The chemical problem at this site is variety in a small space. A nanobody must satisfy acidic strands, scattered basic side chains, a few exposed aromatic rings and a polar loop whose backbone is open to hydrogen bonding, all with one surface. A side chain that suits one patch can be wrong for its neighbor. The target is a methyltransferase from an Acidimicrobiaceae bacterium, and the sequence shown may be only one domain of it. All structures and binding outcomes described here come from computation, not from experiment.

Target sequence: MLQTPNSGWIDDQFLDPPEQYWRIGPYLVEDETIEEVEKDVFIPFIHRPLSRYVNTLAANGLLVQRMEEPAPPAGFLARAEEYAAASTIPRLLYLRTVKV

Starting nanobody sequence: QVQLVESGGGLVQAGGSLRLSCAASRRLSGNYVVAWFRQAPGKEREFVAKIQMGGGYTTYGDSVKGRFTISRDNAEYLVYLQMDSLKPEDTAVYYCAARFNNGPGYRADDFNYWGQGTQVTVSS

The predicted pose of the binder on its target:
Amino acid sequence: MLQTPNSGWIDDQFLDPPEQYWRIGPYLVEDETIEEVEKDVFIPFIHRPLSRYVNTLAANGLLVQRMEEPAPPAGFLARAEEYAAASTIPRLLYLRTVKV
Amino acid sequence: QVQLVESGGGLVQAGGSLRLSCAASRRLSGNYVVAWFRQAPGKEREFVAKIQMGGGYTTYGDSVKGRFTISRDNAEYLVYLQMDSLKPEDTAVYYCAARFNNGPGYRADDFNYWGQGTQVTVSS
């Protein structure tokens, strides 16, 4: 969802105090890439705006009942201290739908 | 798939300068982080510098801050490491590495694309 063309983690050392944040990039631009995220692990990265998912589901009779935006998994955050800042940036989207 | 090839290593006198280049087999979009690491004999790989291709933000290791400059070519196929005021302790094999910018990590284990390395030797 927030993985868009030109998105990414920014360590902005020009600010005082320095800040870390997620650059969203061109969120409205749809995109598809295949990236190697670990050695020999290839994942398709497919970006669509959130409205595209919700409206497509609704057009097929699936209304969103609940939405969750969990923090990154504990295993990812535990890799090093510098990953602690990522705990406040949602990377996952969970949708529960009901058929109508 | 990205292939990385380093060049520009060599022998230089202390106080001298070198410029390393890292050539990518395809354009590295703004979603990538490119970094330089180095490894001296008997030591673990050490983070040197990184550039976040989106926006060109840079970060430096404490031992090289103020002496080394990482930059990128406008076409986004090349990343450079300008090394000034070189010291004998800068002697190492220098590696170019890249990863998808999906987190703040800068440890070697966070990078999945690596070059073969280029030797830099700084004589006293």

Residues are numbered sequentially along each chain, not by an antibody scheme. In the starting model, the binder's CDR1 reaches the target's loop T4 to S7 and the acidic E35. CDR2 lies along the target strand that holds I10, D11 and D12, where binder K50 forms a salt bridge with target D11. CDR3 covers the target's W9, F45, E82 and Y83. This starting nanobody is the first baseline. Each design below is compared with the baseline of the moment, and replaces it only where the text says so.

### F100R

The mutation F100R acts in the middle of the binder's CDR3. In the baseline, F100 packs against the target's Q3, E35 and F45. Predicted binding is reduced, and the baseline stays. The model gives no reliable position for R100, so its contacts cannot be read. A likely reason is that a charged side chain replaces a nonpolar ring beside target F45, and the nearby acid E35 does not make up for it.

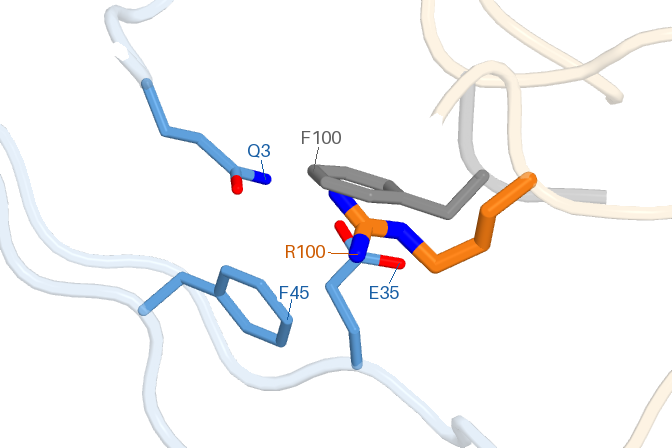
Close-up of F100R, with the old side chain in gray, the new one in orange and target residues Q3, E35 and F45 in blue. Dashes in these pictures mark polar contacts in a single prediction; only those that persist from model to model count as bonds in the text.

### F100T/D110A

Two CDR3 mutations are made together. F100 has the contacts described above, while binder D110 sits close to target E82, a pairing of like charges. The predicted effect of the pair is negative, and the baseline is kept. Neither new side chain is placed with confidence. Threonine is much smaller than phenylalanine and has no ring to cover target F45, which may outweigh any relief from removing the negative charge at 110. The two contributions cannot be separated here.

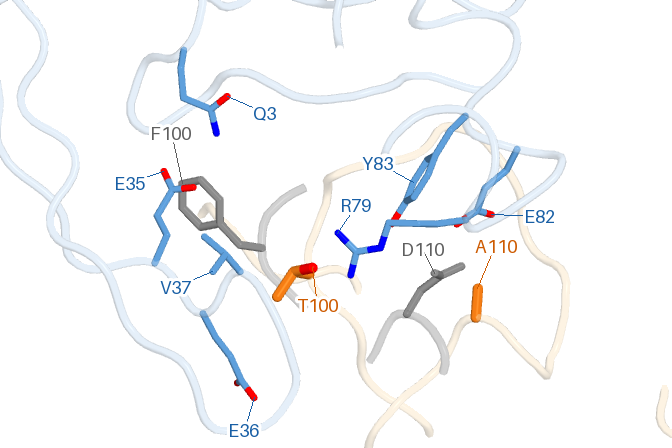
Close-up of F100T/D110A with target residues Q3, E35, E36, V37, R79, E82 and Y83.

### F100Y

F100Y keeps an aromatic ring at position 100 and adds a hydroxyl group. The residue it replaces packs on the target's Q3, E35 and F45. This mutation is predicted to be deleterious, so the baseline does not change. The pose of Y100 is uncertain. Since the ring itself is retained, the added polar group is the likeliest cause, which suggests that this spot prefers a wholly nonpolar side chain.

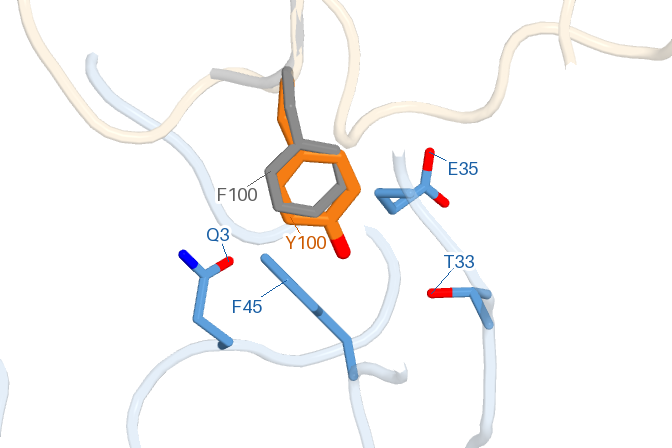
Close-up of F100Y with target residues Q3, T33, E35 and F45.

### Q52R/G54Y

Both mutations are in CDR2. The side chain of Q52 hydrogen-bonds to the backbone of target W9 and D11 and packs on I10, while G54 uses its own backbone to hydrogen-bond with target R23. Predicted binding falls relative to the baseline, which is retained. The model does not settle on a position for either R52 or Y54. Two much larger side chains, one of them bringing positive charge near target R23, may be hard to fit, but the pair does not show which mutation matters more.

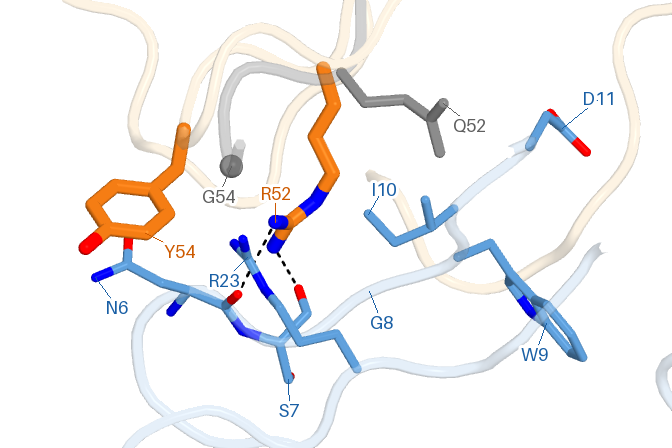
Close-up of Q52R/G54Y with target residues N6, S7, G8, W9, I10, D11 and R23.

### G54H/R107K

Here G54 in CDR2 and R107 in CDR3 change together. G54 offers a backbone hydrogen bond to target R23, and R107 forms a salt bridge with target E82. Predicted binding is unchanged, and the baseline carries on. H54 now packs on the target's N6 and R23, whereas K107 makes only loose contact near R79, A80 and E82. Elsewhere, F100 gains packing on V37, but R26 loses its salt bridge with E35 and N31 loses its hydrogen bonds to the backbone of T4 and S7. Gains and losses may roughly cancel; the separate effects remain unknown.

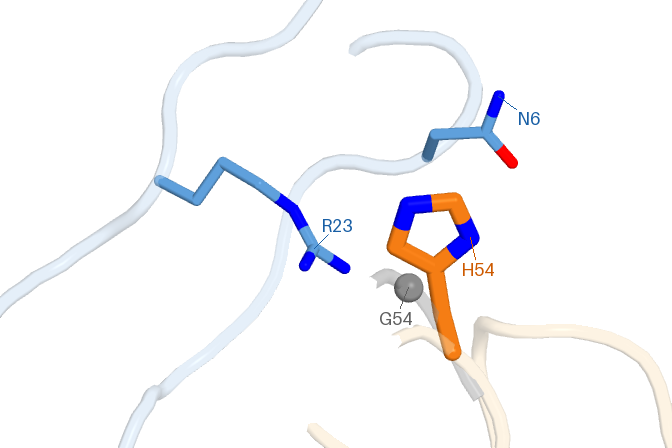
Close-up of the G54H part of the design with target residues N6 and R23.

### P104N

P104, in CDR3, packs against two aromatic residues of the target, W9 and Y83. P104N exchanges this compact nonpolar residue for a polar one. The mutation is predicted to be deleterious, and the baseline remains in place. N104 has no dependable pose. The inference is that an amide is a poorer partner than proline for the aromatic surface of W9 and Y83.

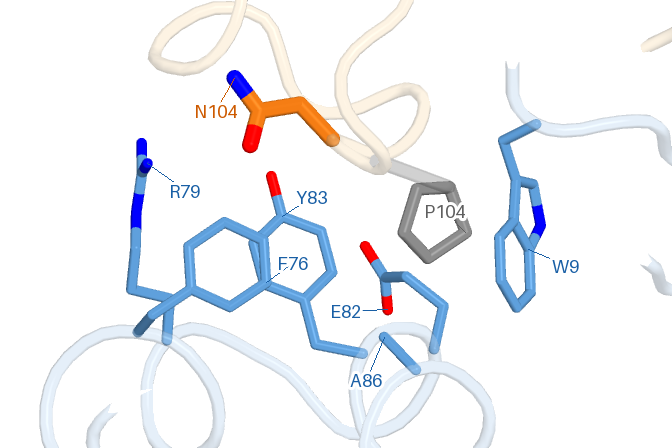
Close-up of P104N, with the variant laid onto the earlier design's pose, and target residues W9, F76, R79, E82, Y83 and A86.

### Y113T

Y113 lies near the end of CDR3, where its ring packs on target E36. Y113T removes the ring and leaves a small side chain. The predicted effect is neutral, so the baseline is not replaced. T113 holds no lasting contact with the target. The lost packing was against a charged residue, not a nonpolar one, and probably contributed little.

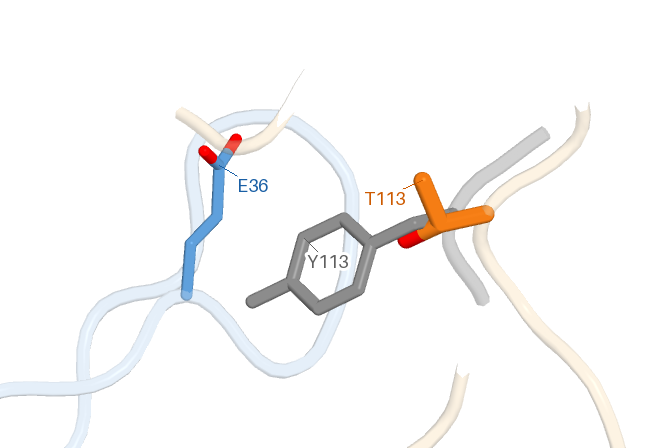
Close-up of Y113T with target residue E36.

### N102E

In CDR3, N102 makes a hydrogen bond through its backbone to target R91. N102E introduces a negative charge beside that arginine. Predicted binding is about the same as the baseline's, which is kept. E102 preserves the backbone hydrogen bond, adds a salt bridge with R91 and packs on target F45. These contacts look favorable and do not explain the lack of gain. One possibility is that the salt bridge is exposed to water and so adds little.

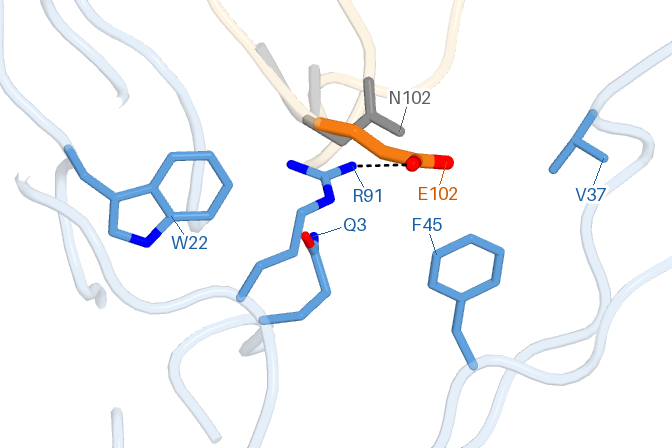
Close-up of N102E with target residues Q3, W22, V37, F45 and R91.

### F100Q

F100Q returns to the CDR3 position that packs on the target's Q3, E35 and F45, this time with an uncharged polar side chain. The result is a predicted loss of binding, and the baseline stands. Q100 is not confidently placed. Glutamine could in principle hydrogen-bond with its polar neighbors Q3 and E35, yet this seems not to repay the loss of a nonpolar ring next to F45.

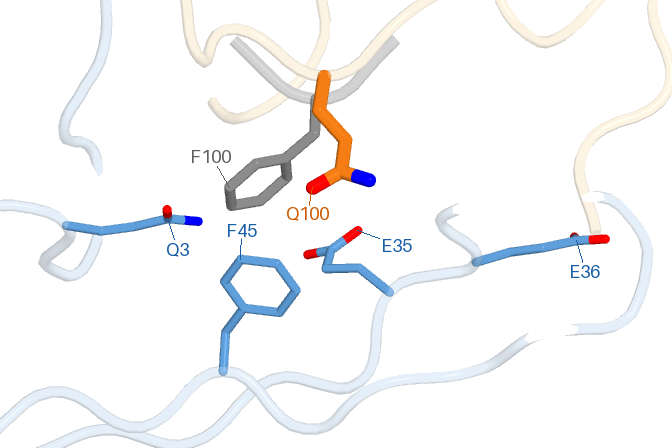
Close-up of F100Q with target residues Q3, E35, E36 and F45.

### Y57H

Y57 sits in CDR2 and packs on the target's I10 and D12. Y57H substitutes a smaller, more polar aromatic ring. Predicted binding is improved, and this design becomes the new baseline. H57 packs on the same two residues. Around it, the side chain of T59 gains a hydrogen bond to the backbone of D11, and the backbones of Y60 and N101 gain hydrogen bonds to Q13 and Q3. In exchange, R26 loses its salt bridge with E35, and Q52 its hydrogen bond to the backbone of W9. The direct contacts at 57 do not explain the gain; the small shifts nearby may contribute.

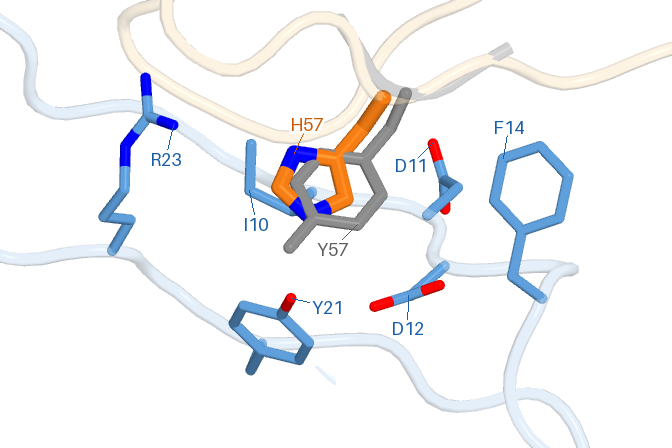
Close-up of Y57H with target residues I10, D11, D12, F14, Y21 and R23.

### G103R

G103, in CDR3, has no side chain and makes only slight contact with the target's W9, W22 and R91. G103R puts a long, positively charged side chain there. The mutation is predicted to be beneficial and is carried forward in the new baseline. R103 forms a salt bridge with target E38, hydrogen-bonds with Y83 and packs on F76 and Y83, although it also lies near the like-charged R79. Among the neighbors, F100 gains packing on V37 and P104 on Q20, while N102 no longer packs on F45. The likely reason is that attraction to E38, together with the new contact surface, outweighs repulsion from R79.

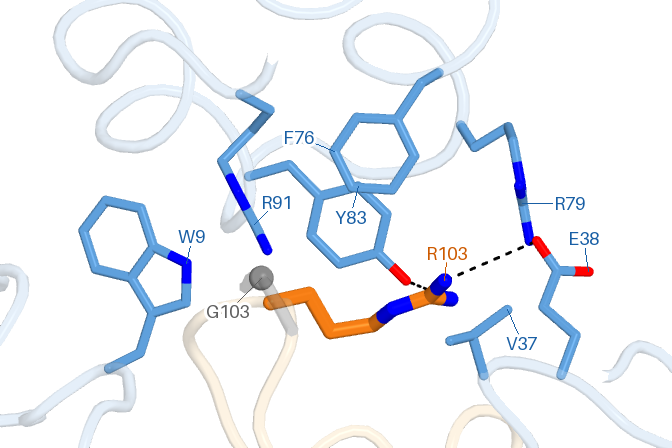
Close-up of G103R with target residues W9, V37, E38, F76, R79, Y83 and R91.

### N31D

N31 belongs to CDR1. Its side chain hydrogen-bonds to the backbone of the target's T4, P5 and S7 and to the side chain of S7, and it also packs on P5. N31D alters little in size but adds a negative charge. Predicted binding is reduced, and the baseline is unchanged. D31 still hydrogen-bonds to the backbone of N6 and S7, but the other contacts are gone and it now sits close to target E35. Repulsion between these two acids is a plausible cause.

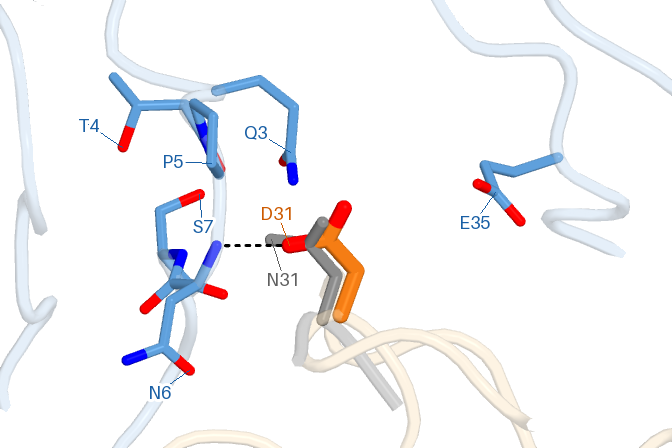
Close-up of N31D with target residues Q3, T4, P5, N6, S7 and E35.

### G30F

Next to N31 in CDR1, G30 only grazes the target's P5, N6 and S7. G30F adds a large nonpolar ring at this edge. The predicted effect is neutral, and the baseline continues as before. F30 packs on target N6, and Q52 regains a hydrogen bond to the backbone of W9. Since N6 is polar, it probably offers a phenylalanine ring little to gain from.

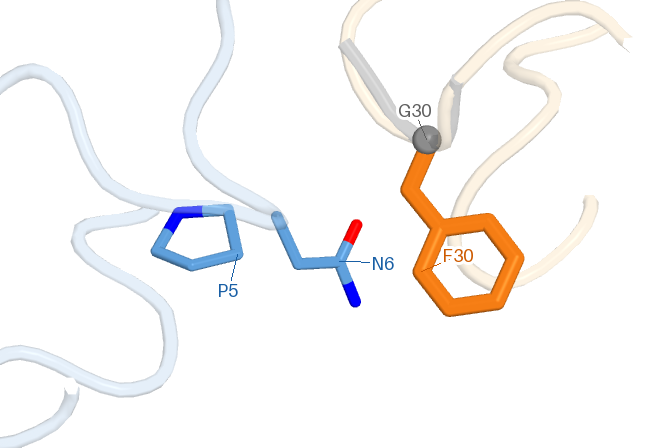
Close-up of G30F with target residues P5 and N6.

### N31V

N31V revisits the CDR1 residue that hydrogen-bonds with the target's T4, P5 and S7. Valine is nonpolar and its side chain cannot form hydrogen bonds. The predicted effect is strongly negative, and the baseline holds. V31 has no trustworthy pose. Losing the side chain's hydrogen bonds to this polar loop is the probable reason.

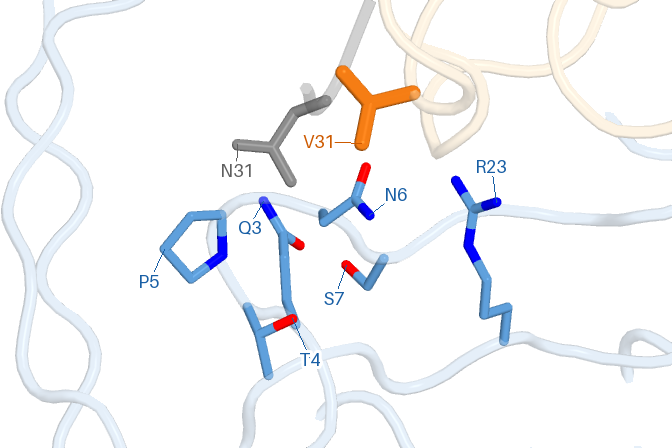
Close-up of N31V with target residues Q3, T4, P5, N6, S7 and R23.

### Y32W/N112S

This design joins a CDR1 mutation to a CDR3 mutation. Y32 hydrogen-bonds with target E35 and packs on it. N112 hydrogen-bonds to the backbone of target E36 and K39 and packs on E38. Together the mutations are predicted to be beneficial, and the pair enters the baseline. W32 keeps the hydrogen bond to E35 and packs on E36; S112 keeps the one to the backbone of K39 and packs on that residue. Nearby, S29 gains a hydrogen bond to E35, Q52 one to R23, and Y113 packs on K39, while the backbone of N102 loses its bond to R91. The larger aromatic surface of tryptophan may help, but no design separates the two mutations.

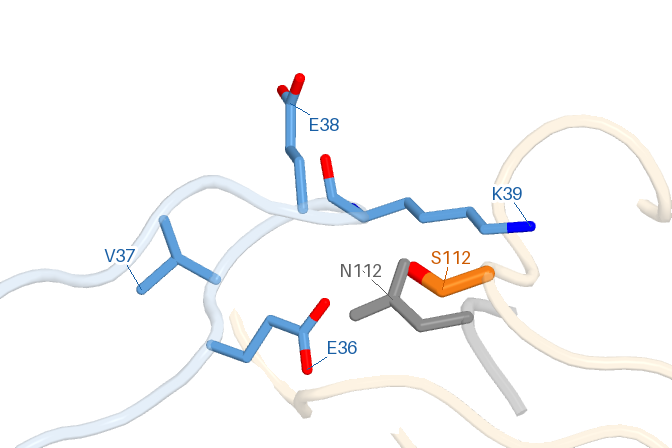
Close-up of the N112S part of the design with target residues E36, V37, E38 and K39.

### Q52V

In CDR2, the side chain of Q52 now hydrogen-bonds to the backbone of target S7 and to R23. Q52V replaces it with a nonpolar side chain that can do neither. Predicted binding is unchanged, and the baseline is kept. V52 lies only loosely against W9, I10 and R23. The lost hydrogen bonds were perhaps worth little, or nonpolar surface near I10 makes up for them.

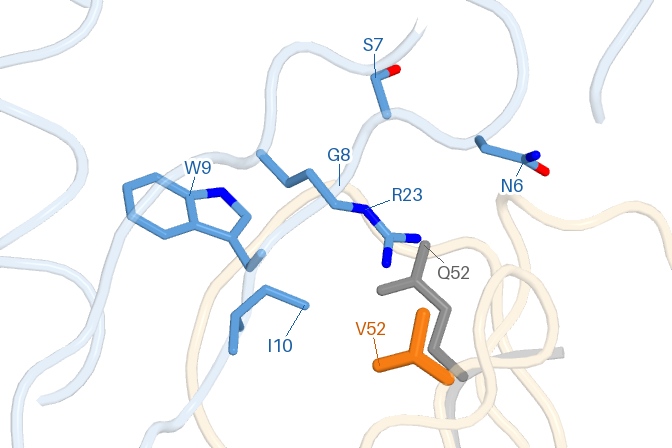
Close-up of Q52V with target residues N6, S7, G8, W9, I10 and R23.

### Overall best design

The best design carries Y32W, Y57H, G103R and N112S, and its predicted binding is greatly improved over the starting nanobody.

Best nanobody sequence: QVQLVESGGGLVQAGGSLRLSCAASRRLSGNWVVAWFRQAPGKEREFVAKIQMGGGHTTYGDSVKGRFTISRDNAEYLVYLQMDSLKPEDTAVYYCAARFNNRPGYRADDFSYWGQGTQVTVSS

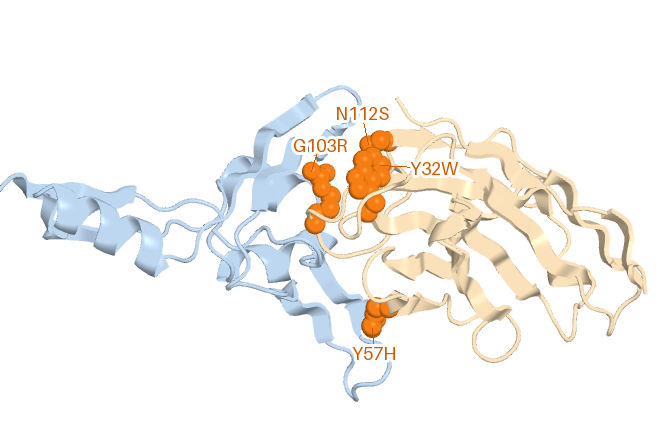
The whole complex of the best design, with the target in pale blue, the binder in pale orange and the side chains that differ from the start as orange spheres.

### What this target wants from a binder

The predictions favor a nonpolar aromatic ring at binder position 100, against the target's Q3, E35 and F45. Arginine, tyrosine and glutamine each reduce predicted binding there, as does threonine when paired with D110A. Position 31 calls for a neutral side chain that can hydrogen-bond with the target's T4 to S7 loop: aspartate brings a negative charge near E35, and valine cannot form the bonds at all. At position 104, proline is preferred to asparagine beside W9 and Y83, though nothing else is tested.

The clearest opportunity is at position 103, where a long, positively charged side chain can reach target E38 and rest on F76 and Y83. Histidine is favored over tyrosine at 57, for reasons the contacts leave open. Tryptophan at 32 and serine at 112 are favored only as a pair, near the target's E35, E36 and K39.

Other positions appear more tolerant. Phenylalanine at 30, valine at 52, glutamate at 102 and threonine at 113 all leave predicted binding about where it was, as does the pair G54H/R107K. Tolerance has limits, since Q52R/G54Y together are unfavorable. What the predictions advise against is polarity or charge at 100, negative charge or lost hydrogen bonding at 31, and the assumption that any added contact, even a salt bridge like that of E102 with R91, must improve binding.